User: My target is a PTS EIIB type-2 domain-containing protein. How does the starting minibinder sit on it?

Target: MKKVNILFVCGAGLGSSFACQMAAEDVLSKLGINAKLDHSDISSAVSVKPDIIITAQNFKSQFEKFSVDPKQTTIVYLRNIVSKLEIEEKITPVLREKGVLA

Starting design: SDEEVQRIVEDIVDIFVRVVERLGMRDEEEMEGLLLSIVYTVLENLDDLSDEERARIMRRLMEFFEEFVRRRAQ

Predicted starting complex, target first:
């Protein structure tokens, strides 16, 4: 089984990022995806080099300042960080692109 | 709309409870800080909500929080 690394950076505090991670766990379970999940603040995210970053739309300008390698990491921007519907809609095509979902 | 407000409240409540349980949080001020952090992050990114809708979401979440704390104190 392919295992994808997903990093959640969805708020200024770690509580918001962990909340987003918890919402995503239900989505990933529904999709049958085996992923390594972690959460961090934005300053730490660059050194992690995950397959996917899940973050909030208001952080887009900050992530543009970080030189994230697009061949390594795909960034998903959410409007509602705890919406399972939005998370599923936006993460599904990325999981297919990474080869872990058909 | 009433349906959109309801969905946002339900999403936040569900995740808040699950984080509190996962982390074993017991301190009221810590739990309130967590809830407000989630709410502010969600509302900051949802630009299309009216001030009235935002107020309704906040009121319902604070009512939920008061009851949540009261039940755990028993």
């Amino acid at each position: 089984m392919k295992k994808v690394n997903i990093l959640f950076v969805c708020g200024a505090g770690l509580g918001s990022s962990f909340a987003c991670q918890m919402a995503a766990e239900d989505v990933l379970s529904k999709l049958g995806i085996n992923a390594k999940l972690d959460h961090s603040d934005i300053s730490s995210a660059v050194s992690v080099k995950p397959d996917i970053i899940i973050t909030a739309q208001n952080f887009k300008s900050q992530f543009e300042k970080f030189s994230v390698d697009p061949k390594q990491t795909t960034i998903v921007y959410l409007r509602n960080i705890v919406s399972k519907l939005e998370i599923e809609e936006k993460i599904t095509p990325v999981l297919r692109e990474k080869g872990v979902l058909a | 709309s009433d349906e959109e407000v309801q969905r946002i409240v339900e999403d936040i409540v569900d995740i808040f409870v699950r984080v509190v349980e996962r982390l074993g949080m017991r301190d009221e001020e810590e739990m309130e800080g967590l809830l407000l952090s989630i709410v502010y992050t969600v509302l900051e990114n949802l630009d299309d909500l009216s001030d009235e809708e935002r107020a309704r979401i906040m009121r319902r979440l604070m009512e939920f929080f008061e009851e949540f704390v009261r039940r755990r104190a028993q």

Expert: It uses two helices. On the first, I15, V19 and L23 cover a hydrophobic patch around target F18, A19 and M22, while binder D14, R18 and R22 form salt bridges with target K84, D26 and E25, respectively. The second runs past target G15 and S16 toward N58 and R79. Every structure and binding change here is computed, not measured.

User: I'd welcome your opinion on whether D11I, R22L and L34S push affinity up or down.

Expert: Sharply down, by prediction. Leucine cannot keep binder R22's bridge to target E25, and serine offers less surface than binder L34 to target G15. No reliable pose emerges for this candidate, so these explanations are tentative.

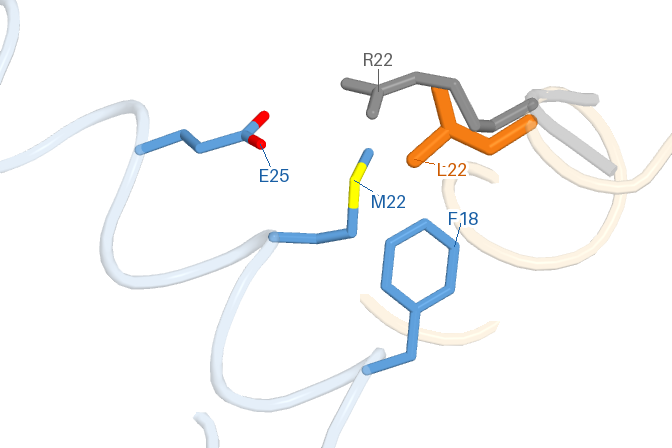
R22L near target F18, M22 and E25, overlaid on the earlier pose, with the old side chain gray, the new orange and target residues blue. These views use one predicted model apiece and draw its polar contacts as dashes; the text follows the consensus of the predictions, so the two can differ.

User: Does a candidate with I15W, L34Q and T41D bind more tightly or loosely than the baseline, our best design so far?

Expert: More loosely, in the model. Binder W15 hydrogen-bonds to target A19's backbone but loses target M22 and A23, perhaps because tryptophan is too bulky. On the second helix, Q34 leaves target G15, and D41 keeps target S16 but loses I81.

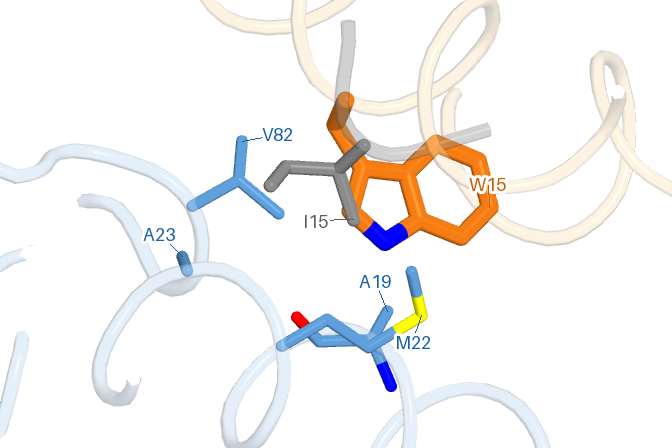
I15W beside target A19, M22, A23 and V82.

User: Which direction does binding move with V19I and R22H?

Expert: Downward, as computed. Binder I19 meets the same residues as valine. Binder H22, shorter than arginine and mostly neutral, loses target F18 and the E25 salt bridge, making it the likelier cause.

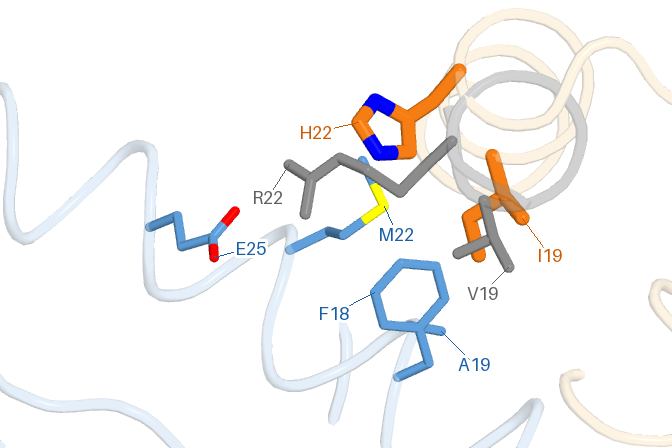
V19I and R22H with target F18, A19, M22 and E25.

User: Are I15V, R18Y and N45Y an upgrade over the baseline?

Expert: No, they are a large predicted downgrade, without a dependable pose. Valine trims a hydrophobic contact, binder Y18 lacks the charge to pair with target D26, and binder Y45 may crowd target N58. Any could contribute.

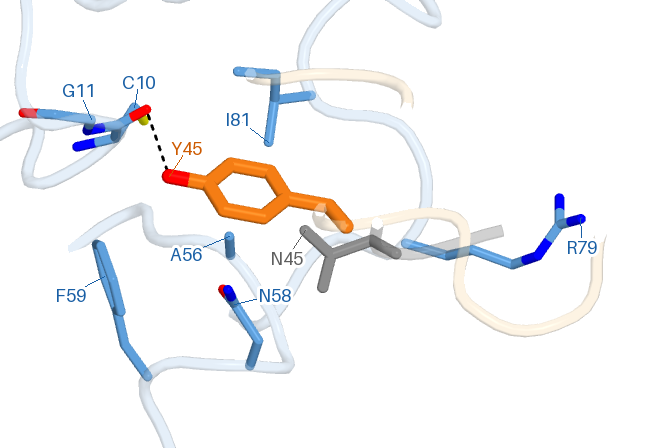
N45Y among target A56, N58, R79 and I81.

User: Do R18K and L46Y push affinity up or down?

Expert: Up, by prediction, so both enter the baseline. Binder K18 keeps the bridge to target D26 but leaves M22. In the binder's loop, Y46 reaches target N80 as well as R79, and binder D11 gains a hydrogen bond to that N80. The broad ring may help, though neither substitution is tested alone.

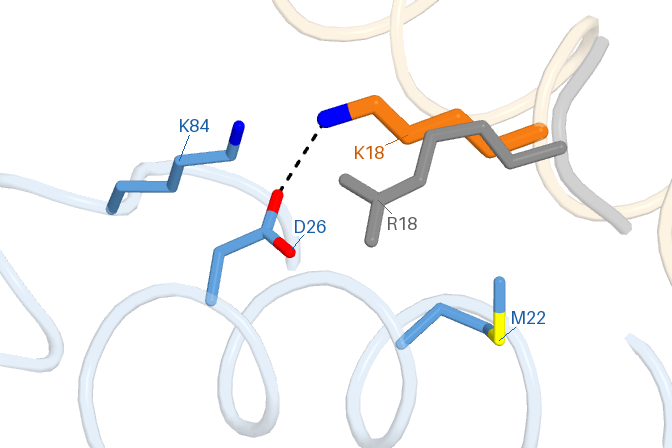
R18K alongside target M22, D26 and K84.

User: With S37E, T41D and Y46F, is binding tighter or looser?

Expert: Tighter, in the model, and all three carry forward. Binder E37 hydrogen-bonds to the backbone of target G15 and S16. Binder D41 keeps threonine's bond to target S16 and adds one to A12's backbone. Backbone NH groups in this glycine-rich stretch plausibly welcome carboxylates, though T41D also appears in an earlier losing candidate, so context may matter. Binder F46 retains tyrosine's contacts.

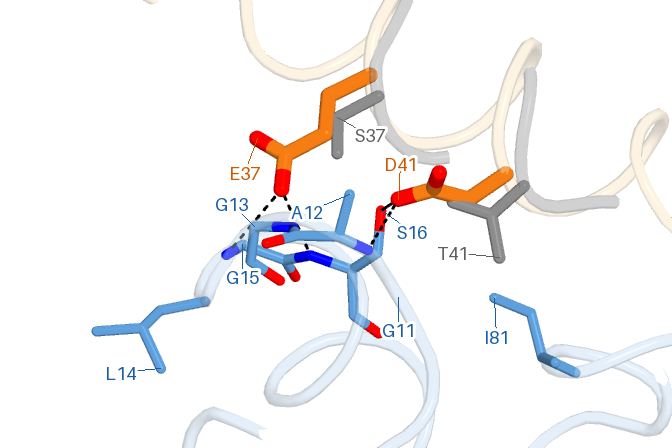
T41D and S37E along target G11 through S16.

User: Which way does binding move with D11H and V42T?

Expert: Downward, as computed. Binder H11 preserves the hydrogen bond to target N80 and adds contact with S83. Binder T42, however, largely gives up valine's hold on target I81 and V82, suggesting that a hydroxyl suits this nonpolar spot poorly.

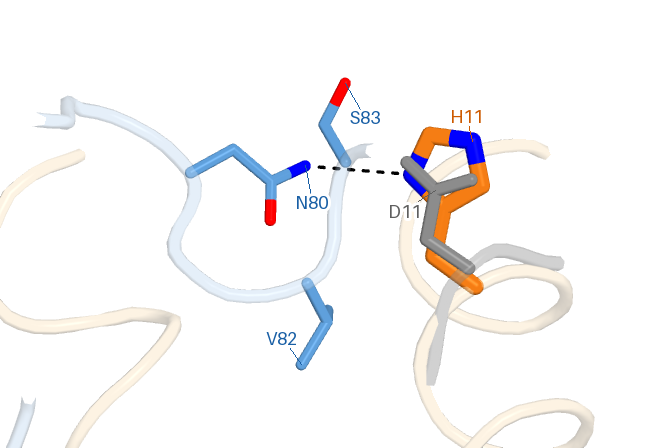
D11H near target N80, V82 and S83.

User: Is D41E with N45S an upgrade?

Expert: No, a predicted downgrade. Binder E41 keeps the charge but loses the hydrogen bonds to target A12 and S16, so length seems to matter. Binder S45 still hydrogen-bonds to target N58, though it no longer nestles against it.

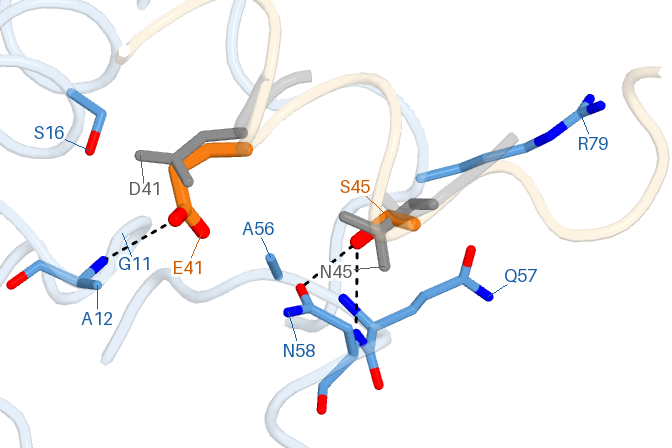
D41E and N45S with target A12, S16, N58 and R79.

User: In your view, do E4Y, L34N and I38A raise or lower affinity?

Expert: They lower predicted affinity greatly. Binder E4's salt bridge to target R79 becomes a hydrogen bond. Binder N34 scarcely reaches target G15, and binder A38 loses target A19. Neighboring binder E37 also loses its grip on G15, so the original hydrophobic residues may help position it.

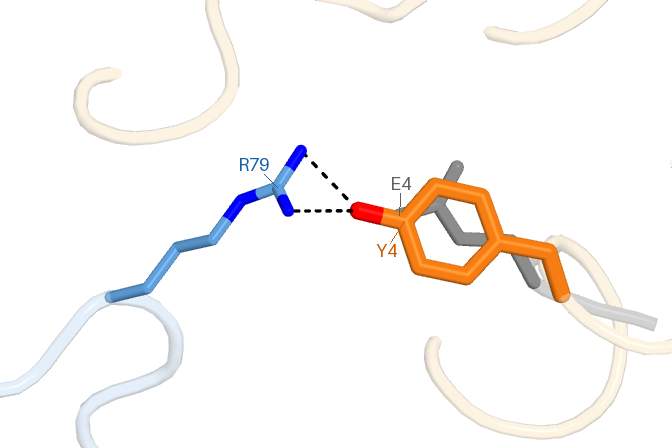
E4Y next to target R79.

User: Do R7K, F46I and D48L make binding tighter or looser?

Expert: Much looser, in the model. Binder D48's salt bridge to target R79 disappears, a plausible cause. Binder I46 keeps phenylalanine's partners, and position 7 has little target contact either way.

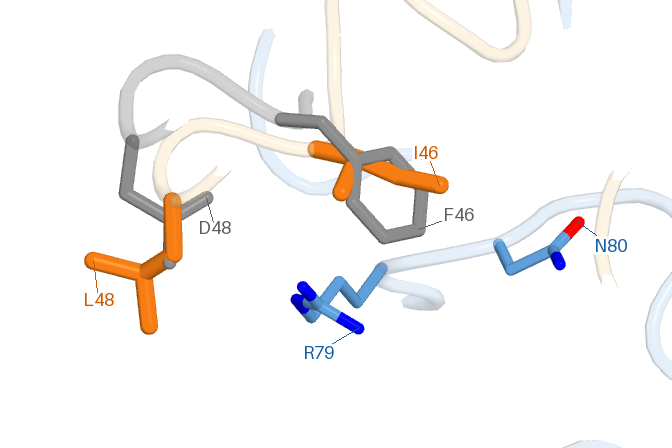
F46I and D48L beside target R79 and N80.

User: Where does binding go with E4Q, E37S and F46E?

Expert: Steeply downward, as computed. Binder S37 loses glutamate's bonds to the target backbone, and binder Q4 loses the bridge to target R79. Binder E46 forms its own bridge there but leaves target N80, while binder V42 slips off target I81 and V82. The new charge pair apparently cannot compensate.

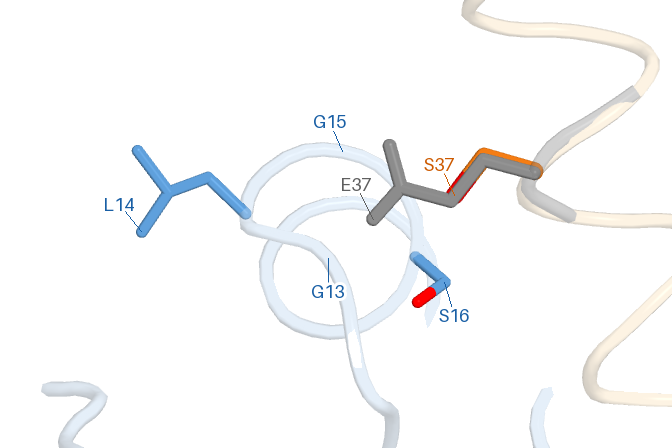
E37S facing target G13 through S16.

User: Are I12M and E37M an upgrade?

Expert: No, the prediction is a downgrade. Binder position 12 only grazes target V82 before and after. Binder M37 still lies against target G13 and G15 but lacks glutamate's hydrogen bonds to the target backbone, suggesting that filling the space is insufficient.

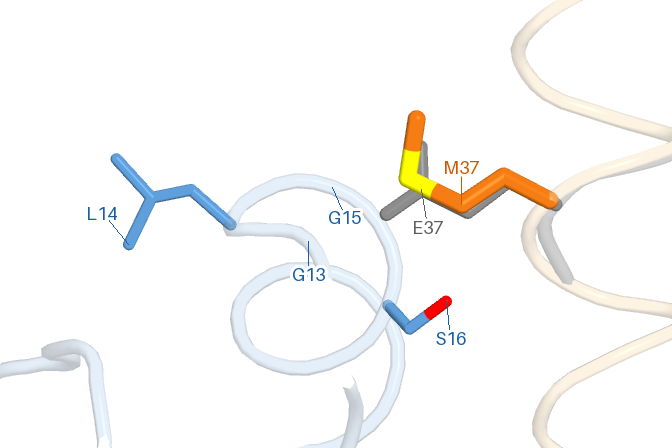
E37M with target G13 through S16.

User: Would V42H and N45Q push affinity up or down?

Expert: Far down, by prediction. Histidine may be too large and polar for valine's place against target I81 and V82, and glutamine may overshoot target N58. The pose is too uncertain to check either idea.

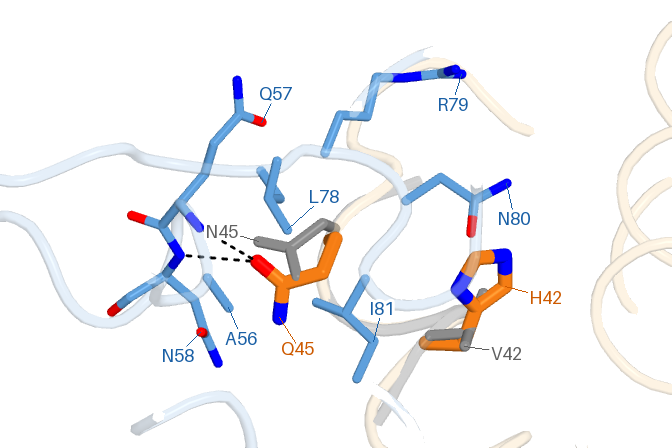
N45Q and V42H near target N58, R79 and I81.

User: Does the L34N, E37H and F46L candidate bind more tightly or loosely?

Expert: More loosely, in the model. Binder N34 and H37 largely let go of target G15 and S16, binder D41 loses its bond to target A12, and binder L46 misses target N80. New contacts from binder N45 to target A56 and Q57 seem not to offset this.

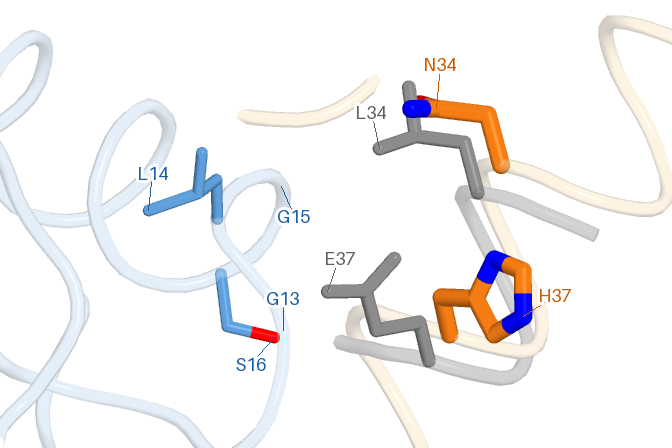
E37H and L34N along target G13 through S16.

User: Which direction does binding take with E37A and D41N?

Expert: Downward, as computed. Binder A37 is too short to replace glutamate's hydrogen bonds, and binder N41 keeps target S16 but loses G11 and A12. This fits a preference for carboxylates here, without separating their contributions.

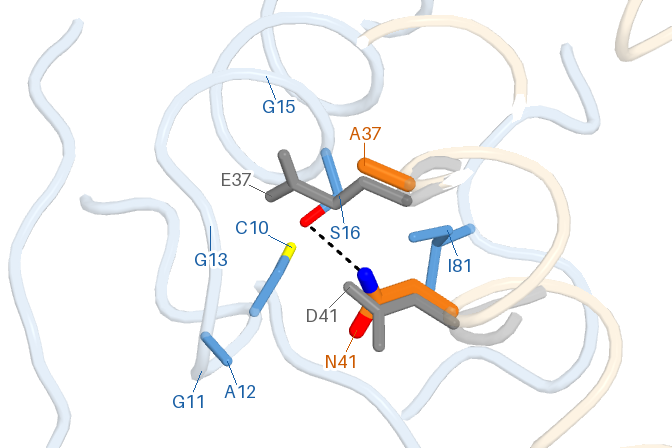
D41N and E37A beside target G11, A12, G15 and S16.

User: Is the combination of E4W, R7T and E37Y an upgrade?

Expert: No, a modelled downgrade. Binder W4 forfeits the bridge to target R79, and binder Y37 retains only its own backbone's bond to target S16. Binder position 7 stays off the interface. These rings appear to be poor replacements for the acids.

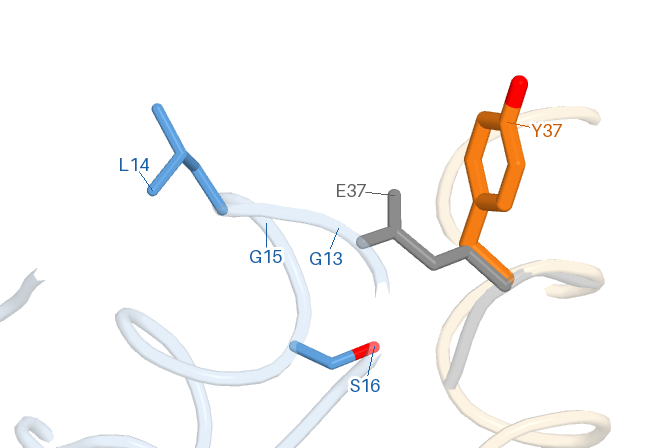
E37Y near target G13 through S16.

User: Do S1G, V13S and E44A send affinity up or down?

Expert: Up, by prediction, and all three are kept. Binder positions 1 and 13 make no lasting target contact before or after, and binder A44 only skims target N58, where glutamate rests in the baseline. The contacts do not explain this gain.

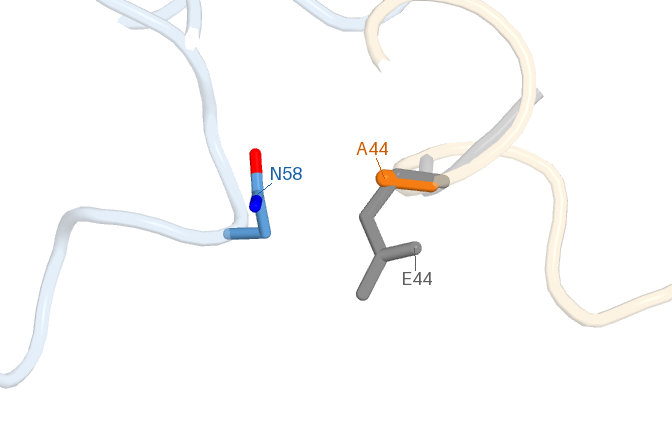
E44A next to target N58.

User: Which design comes out best overall?

Expert: That candidate, which is predicted to bind far better than the start. It carries S1G, V13S, R18K, S37E, T41D, E44A and L46F.

Final design: GDEEVQRIVEDISDIFVKVVERLGMRDEEEMEGLLLEIVYDVLANFDDLSDEERARIMRRLMEFFEEFVRRRAQ

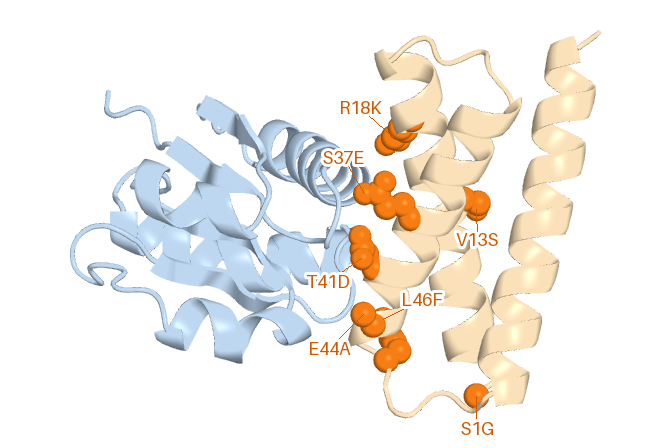
The final complex, with the target pale blue, the binder pale orange and side chains that differ from the start as orange spheres.

User: What does this target want from a binder?

Expert: The predictions favor acids facing target G11 through S16: glutamate at binder position 37 and the shorter aspartate at 41, both hydrogen-bonding to the target backbone. They also favor nonpolar binder I15, V19, L23 and I38 over the patch around target F18, A19 and M22, binder L34 against target G15, and a compact valine at binder position 42 against target I81 and V82.

Around target R79, the preferred binder residues are acidic E4 and D48 and an aromatic ring at 46, with binder N45 hydrogen-bonding to nearby target N58. Positive side chains at binder positions 18 and 22 complement target D26 and E25.

Because the substitutions come in groups, each preference is an inference. Overall, predicted binding favors keeping those salt bridges and avoiding added bulk at binder positions 15 and 45, polar residues at 34 and 42, and any loss of the carboxylates at 37 and 41.